The target is a GAF domain-containing protein from Alphaproteobacteria.

Target sequence: MSDILQIAMGVQRAWALPGQPGATLEAAGEAFAEAVGYRLYTVTQMLSGGREVERIYSTNIAIYPVGGRKPVLPNAYTQRVRTEMRPFLAKTPAEFAPLFPDHETITGLGLGCVMNLPVVFNGDVLGTVNLLDREGAYHEQHVERAMLIAQQIVPVLLSGKA

Starting minibinder sequence: NNERPQTPADDAEDAALKADMQALLGQLRELAPTSEKARIFLKAHGQPQRGHGGMEPSDYSRQQKRHAVRWVRDFVAELRAEQQ

Predicted structure:
Amino acid sequence: MSDILQIAMGVQRAWALPGQPGATLEAAGEAFAEAVGYRLYTVTQMLSGGREVERIYSTNIAIYPVGGRKPVLPNAYTQRVRTEMRPFLAKTPAEFAPLFPDHETITGLGLGCVMNLPVVFNGDVLGTVNLLDREGAYHEQHVERAMLIAQQIVPVLLSGKA
Amino acid sequence: NNERPQTPADDAEDAALKADMQALLGQLRELAPTSEKARIFLKAHGQPQRGHGGMEPSDYSRQQKRHAVRWVRDFVAELRAEQQ
């Protein structure tokens, strides 16, 4: 049995540290690496009533920088994740290419599998955790484990919604 | 931001991380003639993300710089392995 409870508690313990939101998002990155693994981990925050998003964390700032508000462009992905509050899993590039404008960059970086995990509180999607790995790396059980961890960042997304 | 004061050891690490990234980008440039993935990385790196209020490179935390250097180092190693 994986020790998912202990892994998630590690993120909760980081709430007490100074230097937020970074301290919690770093601890979540360690938790995600242990629980499911990833080659790329980013966090985006929903702003302006869901009309804009902003990346607030990235393990590769050389390509996926932090900051900069961007409008939300509606499609089947945003309907699932942001309206229906359900995680999205694409196991291959063919599954995400019609939905993600940057799909060629993703595949060019050796990434071919993605999960996007809504962080939900009080009926609102506060943001998403985005985990990417090689084609075929994730399946539904990984999404279940990662969703538990993702909800541990609610406090830092709430405190950042100014 | 209530971070502790910057120390000489912090300055040394910041300089090392900058030097490491520059060397890794150089290695990607060496790989670009024969690696499409290297070309894609360099193009994406040279085209800043559009958006208002994005961070400048000097504003990133040391840990964000560490993650980026580690990421690119692993990527270069993977591309070199593909060339063999």
């Amino acid at each position: 049995m994986s020790d998912i409870l202990q892994i998630a508690m590690g993120v909760q313990r980081a709430w007490a540290l100074p230097g937020q939101p970074g301290a919690t998002l770093e601890a979540a990155g360690e938790a995600f690496a242990e629980a499911v693994g990833y080659r790329l981990y980013t966090v985006t925050q929903m702003l302006s009533g869901g009309r804009e998003v902003e990346r607030i964390y990235s393990t590769n700032i050389a390509i996926y920088p932090v900051g900069g508000r961007k409008p939300v462009l509606p499609n089947a992905y945003t309907q699932r994740v942001r309206t229906e509050m359900r995680p999205f899993l694409a196991k291959t590039p063919a599954e995400f290419a019609p939905l993600f404008p940057d799909h060629e960059t993703i595949t060019g970086l050796g990434l071919g599998c993605v999960m996007n995990l809504p962080v939900v509180f009080n009926g609102d999607v506060l943001g998403t955790v985005n985990l990417l790995d090689r084609e075929g790396a994730y399946h539904e059980q990984h999404v279940e484990r990662a969703m538990l961890i993702a909800q541990q960042i609610v406090p830092v997304l709430l405190s950042g919604k100014a | 931001n209530n971070e502790r004061p910057q120390t000489p050891a912090d300055d040394a690490e910041d300089a090392a991380l900058k030097a490491d990234m520059q060397a890794l980008l150089g290695q990607l440039r060496e790989l670009a003639p024969t690696s499409e993935k290297a070309r894609i990385f360099l193009k994406a790196h040279g085209q800043p993300q559009r958006g208002h209020g994005g961070m400048e490179p000097s504003d990133y935390s040391r840990q964000q710089k560490r993650h980026a250097v580690r990421w690119v180092r692993d990527f270069v190693a993977e591309l070199r392995a593909e060339q063999q």

All structures and outcomes described here are computed predictions, with nothing measured by experiment.

## Trial 1: position 75

This binder, carrying F to V at position 75, is predicted to bind far less well than the starting design, our first template. In helix 3 of the binder, F75 rests against target L109, whereas the variant cannot be placed on the target with confidence. Valine is hydrophobic too, but may be too short to reach that leucine. The template stays.

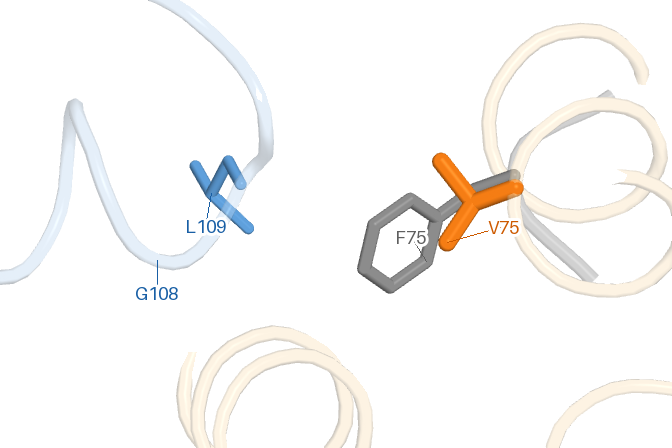
F to V at position 75, overlaid on the template's pose, with the old side chain gray, the new one orange, and target G108 and L109 blue. Each close-up shows one of several predicted models, with close polar atoms joined by dashes; the discussion ignores those that don't recur across predictions.

## Trial 2: positions 45, 51 and 60

With H to L at position 45, G to Q at position 51 and Y to M at position 60, the modelled association seems to deteriorate sharply. In the template, H45 hydrogen-bonds to the backbone of target A62, G51 grazes the target, and Y60 lies against target I61, P65 and V66, bonding to the V66 backbone. The variant has no reliable binding mode. Neither leucine nor methionine can reproduce those hydrogen bonds, a plausible cause, though no mutation is isolated.

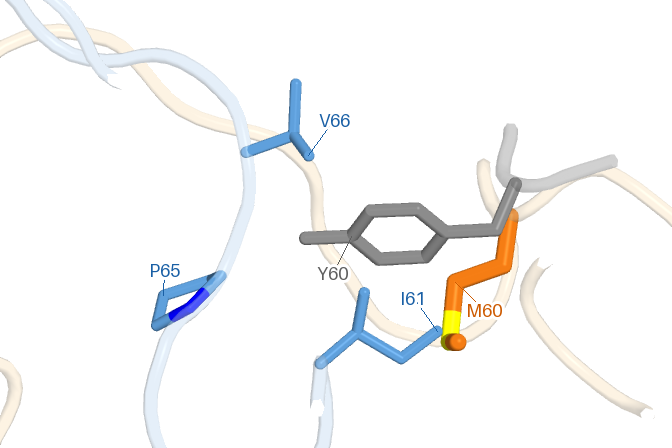
Y to M at position 60, overlaid on the template's pose beside target I61, P65 and V66.

## Trial 3: positions 52, 55 and 63

Put simply, H to V at position 52, M to Q at position 55 and Q to H at position 63 are predicted to make this binder stick less tightly. Binder residue 52 keeps its backbone-to-backbone hydrogen bond with target R69, residue 55 still only brushes the target loop around V66, and residue 63 still meets target E26. These contacts do not explain the decline, and the mutations are dropped.

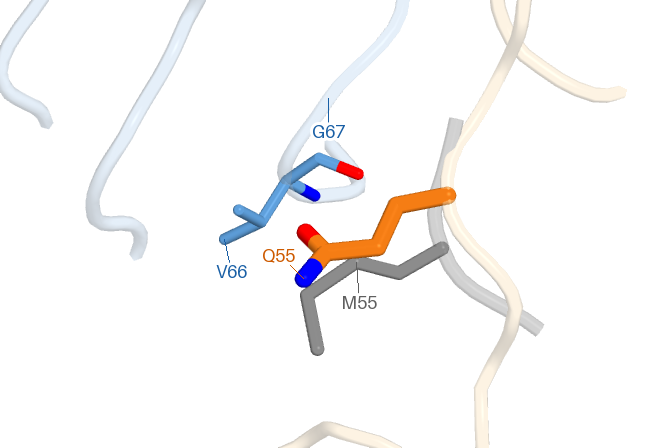
M to Q at position 55, near target V66 and G67.

## Trial 4: positions 41, 54 and 65

Carrying F to I at position 41, G to V at position 54 and K to M at position 65, this binder falls far below the template in predicted binding. F41, in binder helix 2, spans target I63 and L109, while binder G54 and K65 make only glancing contact. The variant's placement is uncertain. Losing the bridging ring may be responsible, but valine could also strain a loop that relies on glycine's flexibility.

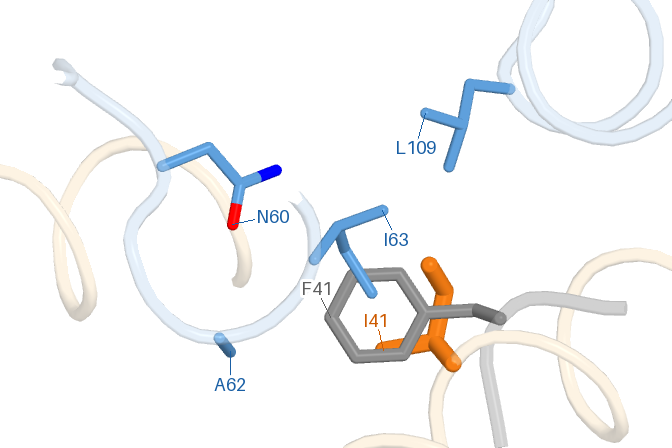
F to I at position 41, with target N60, A62, I63 and L109.

## Trial 5: position 37

With K to R at position 37, the predicted association seems to improve. Lysine simply rests against target G108. Arginine keeps that contact and adds a hydrogen bond to the G108 backbone. Both are positively charged, so the benefit probably comes from arginine's longer reach and its several hydrogen-bond donors. This variant becomes the template.

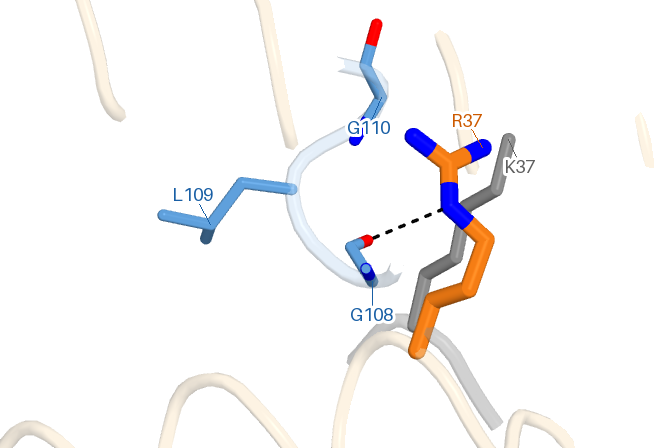
K to R at position 37, beside target G108, L109 and G110.

## Trial 6: position 64

In short, Q to L at position 64 is expected to make this binder stick far less tightly. In the current template, Q64 lies against target Y57; after the mutation, no dependable complex emerges. Leucine would ordinarily suit an aromatic neighbour, so the contacts offer little explanation. The template is unchanged.

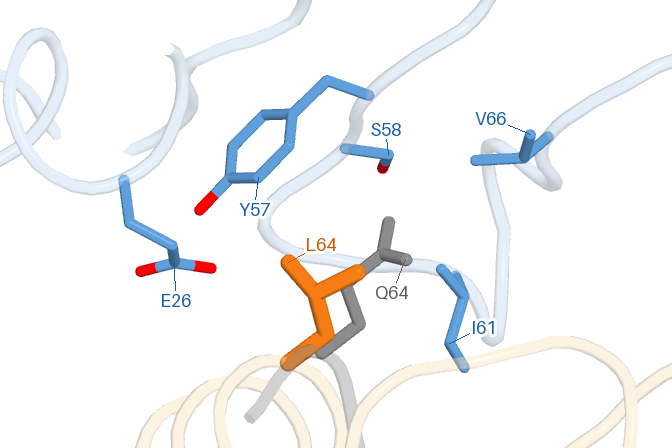
Q to L at position 64, overlaid on the template's pose among target E26, Y57, S58, I61 and V66.

## Trial 7: position 75

The binder carrying F to Q at position 75 greatly underperforms the template in computed binding. The phenylalanine that covers target L109 is gone, and the variant finds no convincing placement. Since both a small hydrophobic residue and a longer polar one fare badly here, the position appears to need a large nonpolar surface.

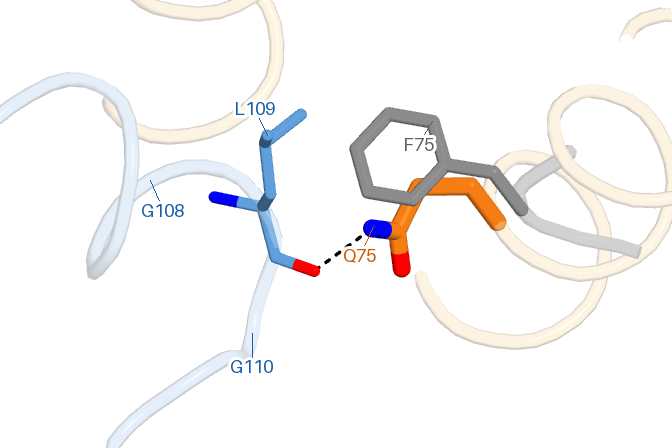
F to Q at position 75, near target G108, L109 and G110.

## Trial 8: positions 26, 52 and 71

With G to A at position 26, H to Y at position 52 and W to F at position 71, the modelled association seems to deteriorate severely. Binder G26 has no lasting target contact and H52 only a faint one, but W71 hydrogen-bonds to the backbone of target R39 and sits against target N60 and L109. The variant cannot be positioned reliably. Phenylalanine lacks tryptophan's ring NH and some of its surface, making position 71 the likeliest cause, though an unproven one.

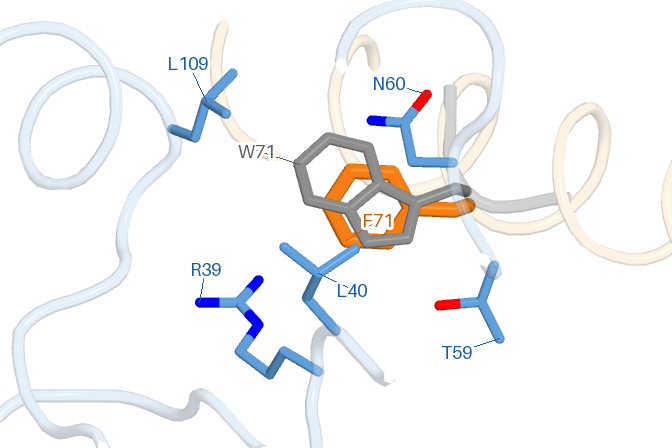
W to F at position 71, overlaid on the template's pose with target R39, L40, T59, N60 and L109.

## Trial 9: position 68

Put simply, A to L at position 68 greatly loosens the predicted hold on the target. The small methyl group of binder A68 touches target I61, and with leucine there the bound arrangement is unresolved. There may be too little room for a larger side chain between helix 3 and this target loop. Alanine stays.

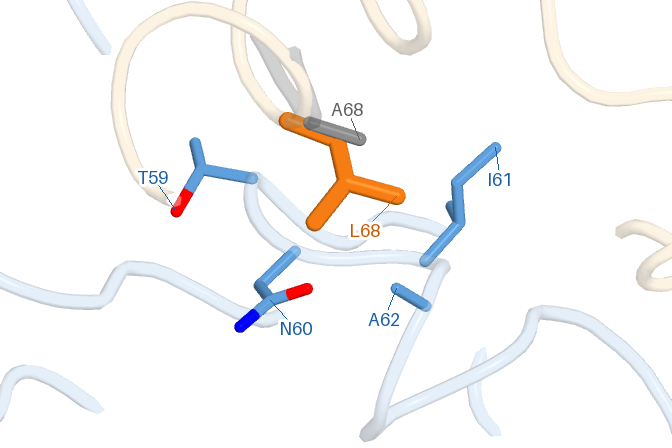
A to L at position 68, overlaid on the template's pose beside target T59, N60, I61 and A62.

## Trial 10: positions 48, 63 and 64

Here the binder carries P to A at position 48, Q to M at position 63 and Q to L at position 64, and it outperforms the template in predicted binding. A48 meets target I63 and P65, where proline had no steady contact. M63 keeps target E26 and adds G22 and Y57, while L64 extends from target Y57 to I61 and V66. Binder Y60 also shifts, leaving target I61, P65 and V66 to touch G22 and hydrogen-bond to the I56 backbone.

Broader hydrophobic packing plausibly explains the gain. Yet L64 alone fares very badly in trial 6, so its effect evidently depends on one or both accompanying mutations. All three enter the new template.

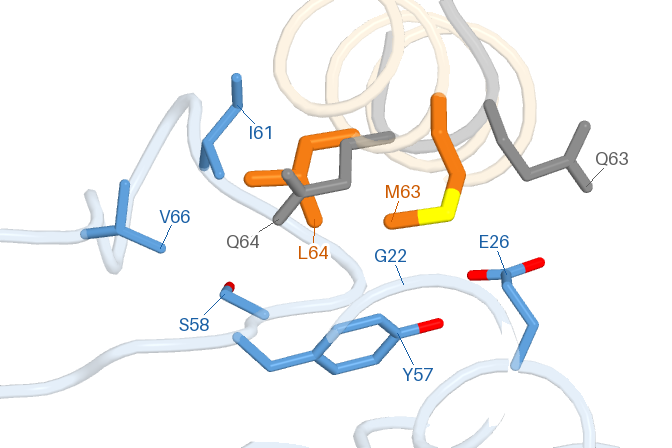
Q to L at position 64 and Q to M at position 63, with target G22, E26, Y57, S58, I61 and V66.

## Trial 11: positions 37, 45 and 75

With R to T at position 37, H to W at position 45 and F to Y at position 75, the computed association seems to deteriorate greatly. T37 scarcely reaches target G108, and W45 touches target A62 without histidine's hydrogen bond. Y75 keeps target L109 and gains a bond to the G108 backbone, while binder Y60 swings back toward target I61, P65 and V66. The new bond apparently cannot offset those lost at binder positions 37, 45 and 60.

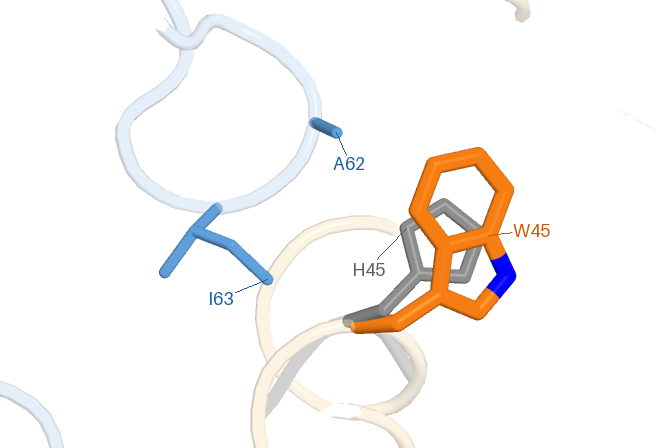
H to W at position 45, beside target A62 and I63.

## Trial 12: position 40

Simply put, I to N at position 40 is predicted to leave this binder sticking about as before. Asparagine touches target G108 as isoleucine does. Elsewhere, binder R37 leaves target G108 and approaches the like charge of target R39, and binder F75 loses target L109. These shifts look unfavorable, so the contacts do not account for the even result. The template keeps I40.

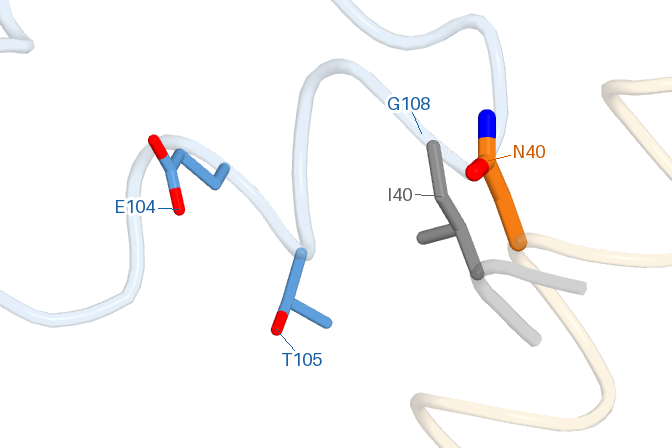
I to N at position 40, near target E104, T105 and G108.

## Trial 13: positions 37, 64 and 67

Bearing R to L at position 37, L to M at position 64 and H to Y at position 67, this binder trails the template by a wide margin in predicted binding. L37 touches target G108 without bonding to it. M64 retains leucine's partners and adds target S58. Y67 stays against target T59 but loses histidine's hydrogen bonds to target E26 and Y57, and binder Y60 gives up its bond to target I56. The missing polar contacts probably outweigh any added packing.

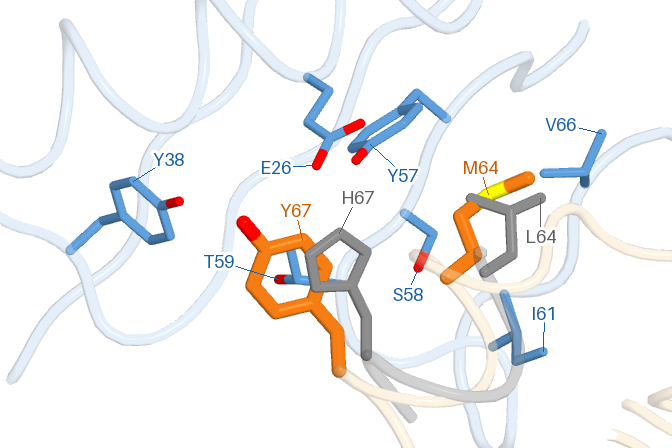
L to M at position 64 and H to Y at position 67, with target E26, Y38, Y57, S58, T59, I61 and V66.

## Trial 14: position 68

With A to H at position 68, the predicted association seems to weaken. In this template, alanine only skims the target loop from T59 to A62. Histidine presses against target T59 and I61 and bonds to the S58 backbone, but binder H45 and Y60 lose their bonds to target A62 and I56. As with leucine, extra bulk here may unsettle the surrounding interface.

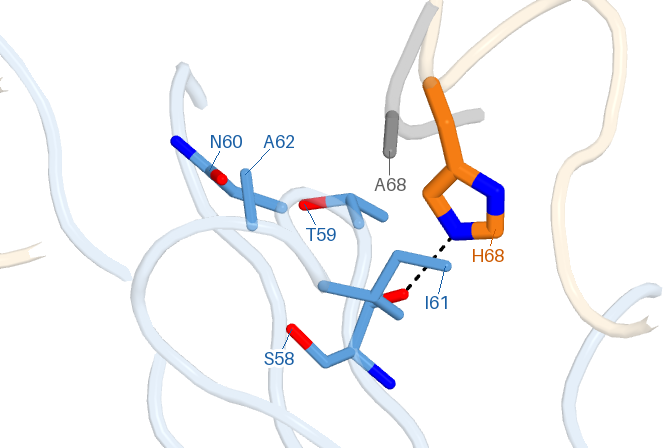
A to H at position 68, among target S58, T59, N60, I61 and A62.

## Trial 15: positions 41, 44 and 64

In plain terms, F to W at position 41, A to M at position 44 and L to F at position 64 are expected to make this binder stick less tightly. W41 keeps target I63 but trades L109 for A62. Residue 44 moves from target I63 to T105, G108 and L109, and F64 keeps leucine's partners. Binder R37 and I40 both lose target G108, suggesting that the larger side chains displace helix 2.

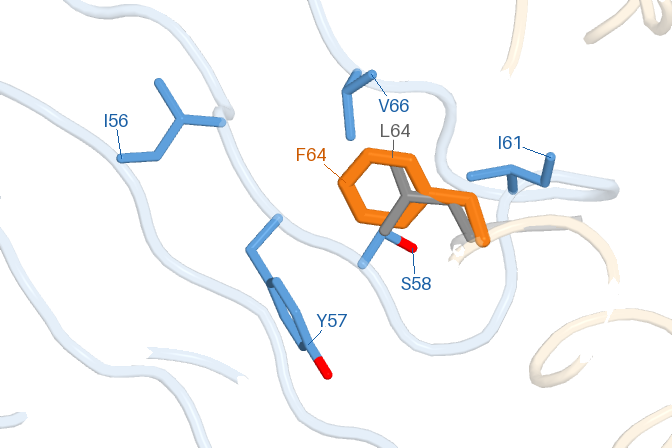
L to F at position 64, with target I56, Y57, S58, I61 and V66.

## Trial 16: position 52

The binder carrying H to Y at position 52 roughly matches the template in modelled binding. Histidine contacts target P65 and G67, while tyrosine keeps only P65. This tolerance suggests that the same mutation is not the main problem in trial 8, although the template there differs. H52 is retained.

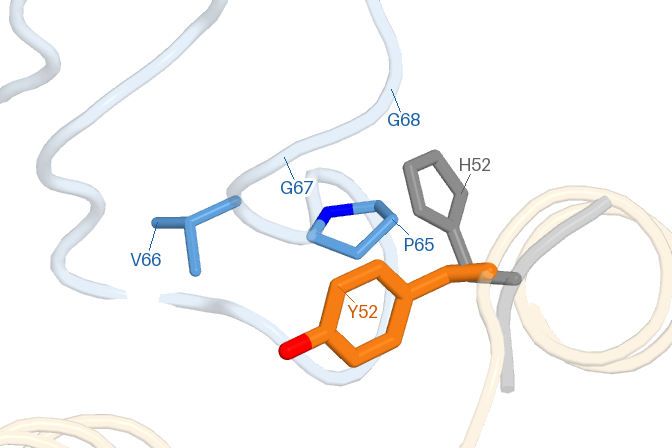
H to Y at position 52, beside target P65, V66, G67 and G68.

## Trial 17: positions 40, 55 and 65

With I to T at position 40, M to L at position 55 and K to G at position 65, the predicted association seems to hold. T40 meets target G108 more lightly than isoleucine, L55 preserves the contact with target V66, and residue 65 remains marginal. Binder A44 and A68 gain contacts with target T105 and N60 respectively, perhaps compensating. The mutations are not carried forward.

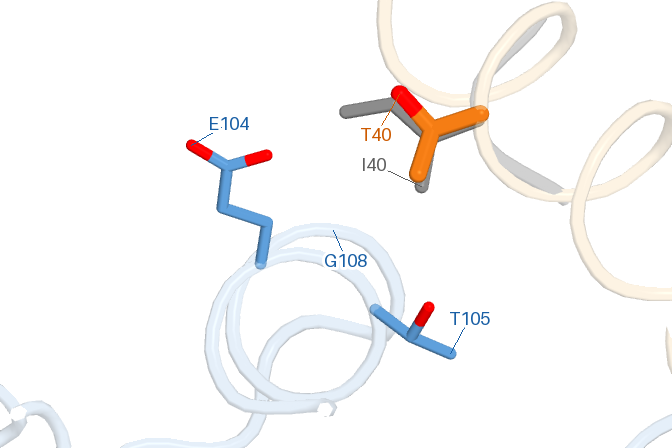
I to T at position 40, near target E104, T105 and G108.

## What the predictions favor

The best design is the template from trial 10, predicted to bind far better than the start. It carries K to R at position 37, P to A at position 48, Q to M at position 63 and Q to L at position 64.

Final sequence: NNERPQTPADDAEDAALKADMQALLGQLRELAPTSERARIFLKAHGQAQRGHGGMEPSDYSRMLKRHAVRWVRDFVAELRAEQQ

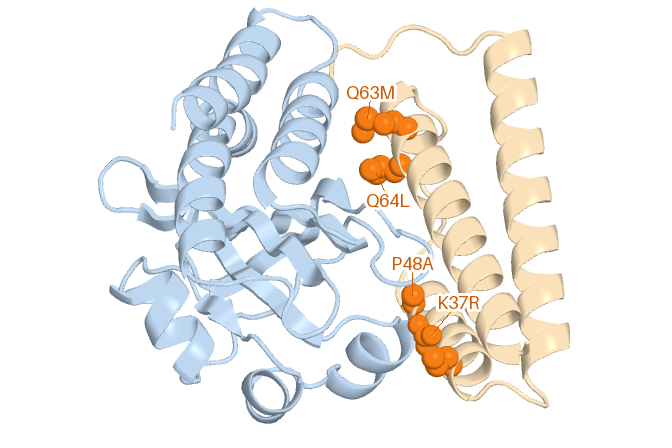
The whole final complex, with the target pale blue, the binder pale orange and the side chains that differ from the start as orange spheres.

The predictions favor a binder that covers two hydrophobic areas. Around target L109, they prefer the large aromatic side chains of binder F41, W71 and F75, with single mutations supporting this only at position 75. Across target Y57, I61, I63, P65 and V66, they prefer the nonpolar binder residues A48, M63 and L64 as a set.

They also favor well-placed hydrogen bonds, many to the target's backbone: binder R37 to target G108, H45 to A62, Y60 to I56 and W71 to R39. Binder H67 bonds to target E26 and Y57, and binder E78, never varied here, forms a salt bridge with target R39.

Binder positions 40, 52, 55 and 65 accept some substitutions without predicted gain. The changes to avoid are a small or polar replacement for the ring at 75, anything bulky at 68, enlarging 41, 44 and 64 together, leucine at 64 without its companion mutations, and combinations that strip away the hydrogen-bonding side chains.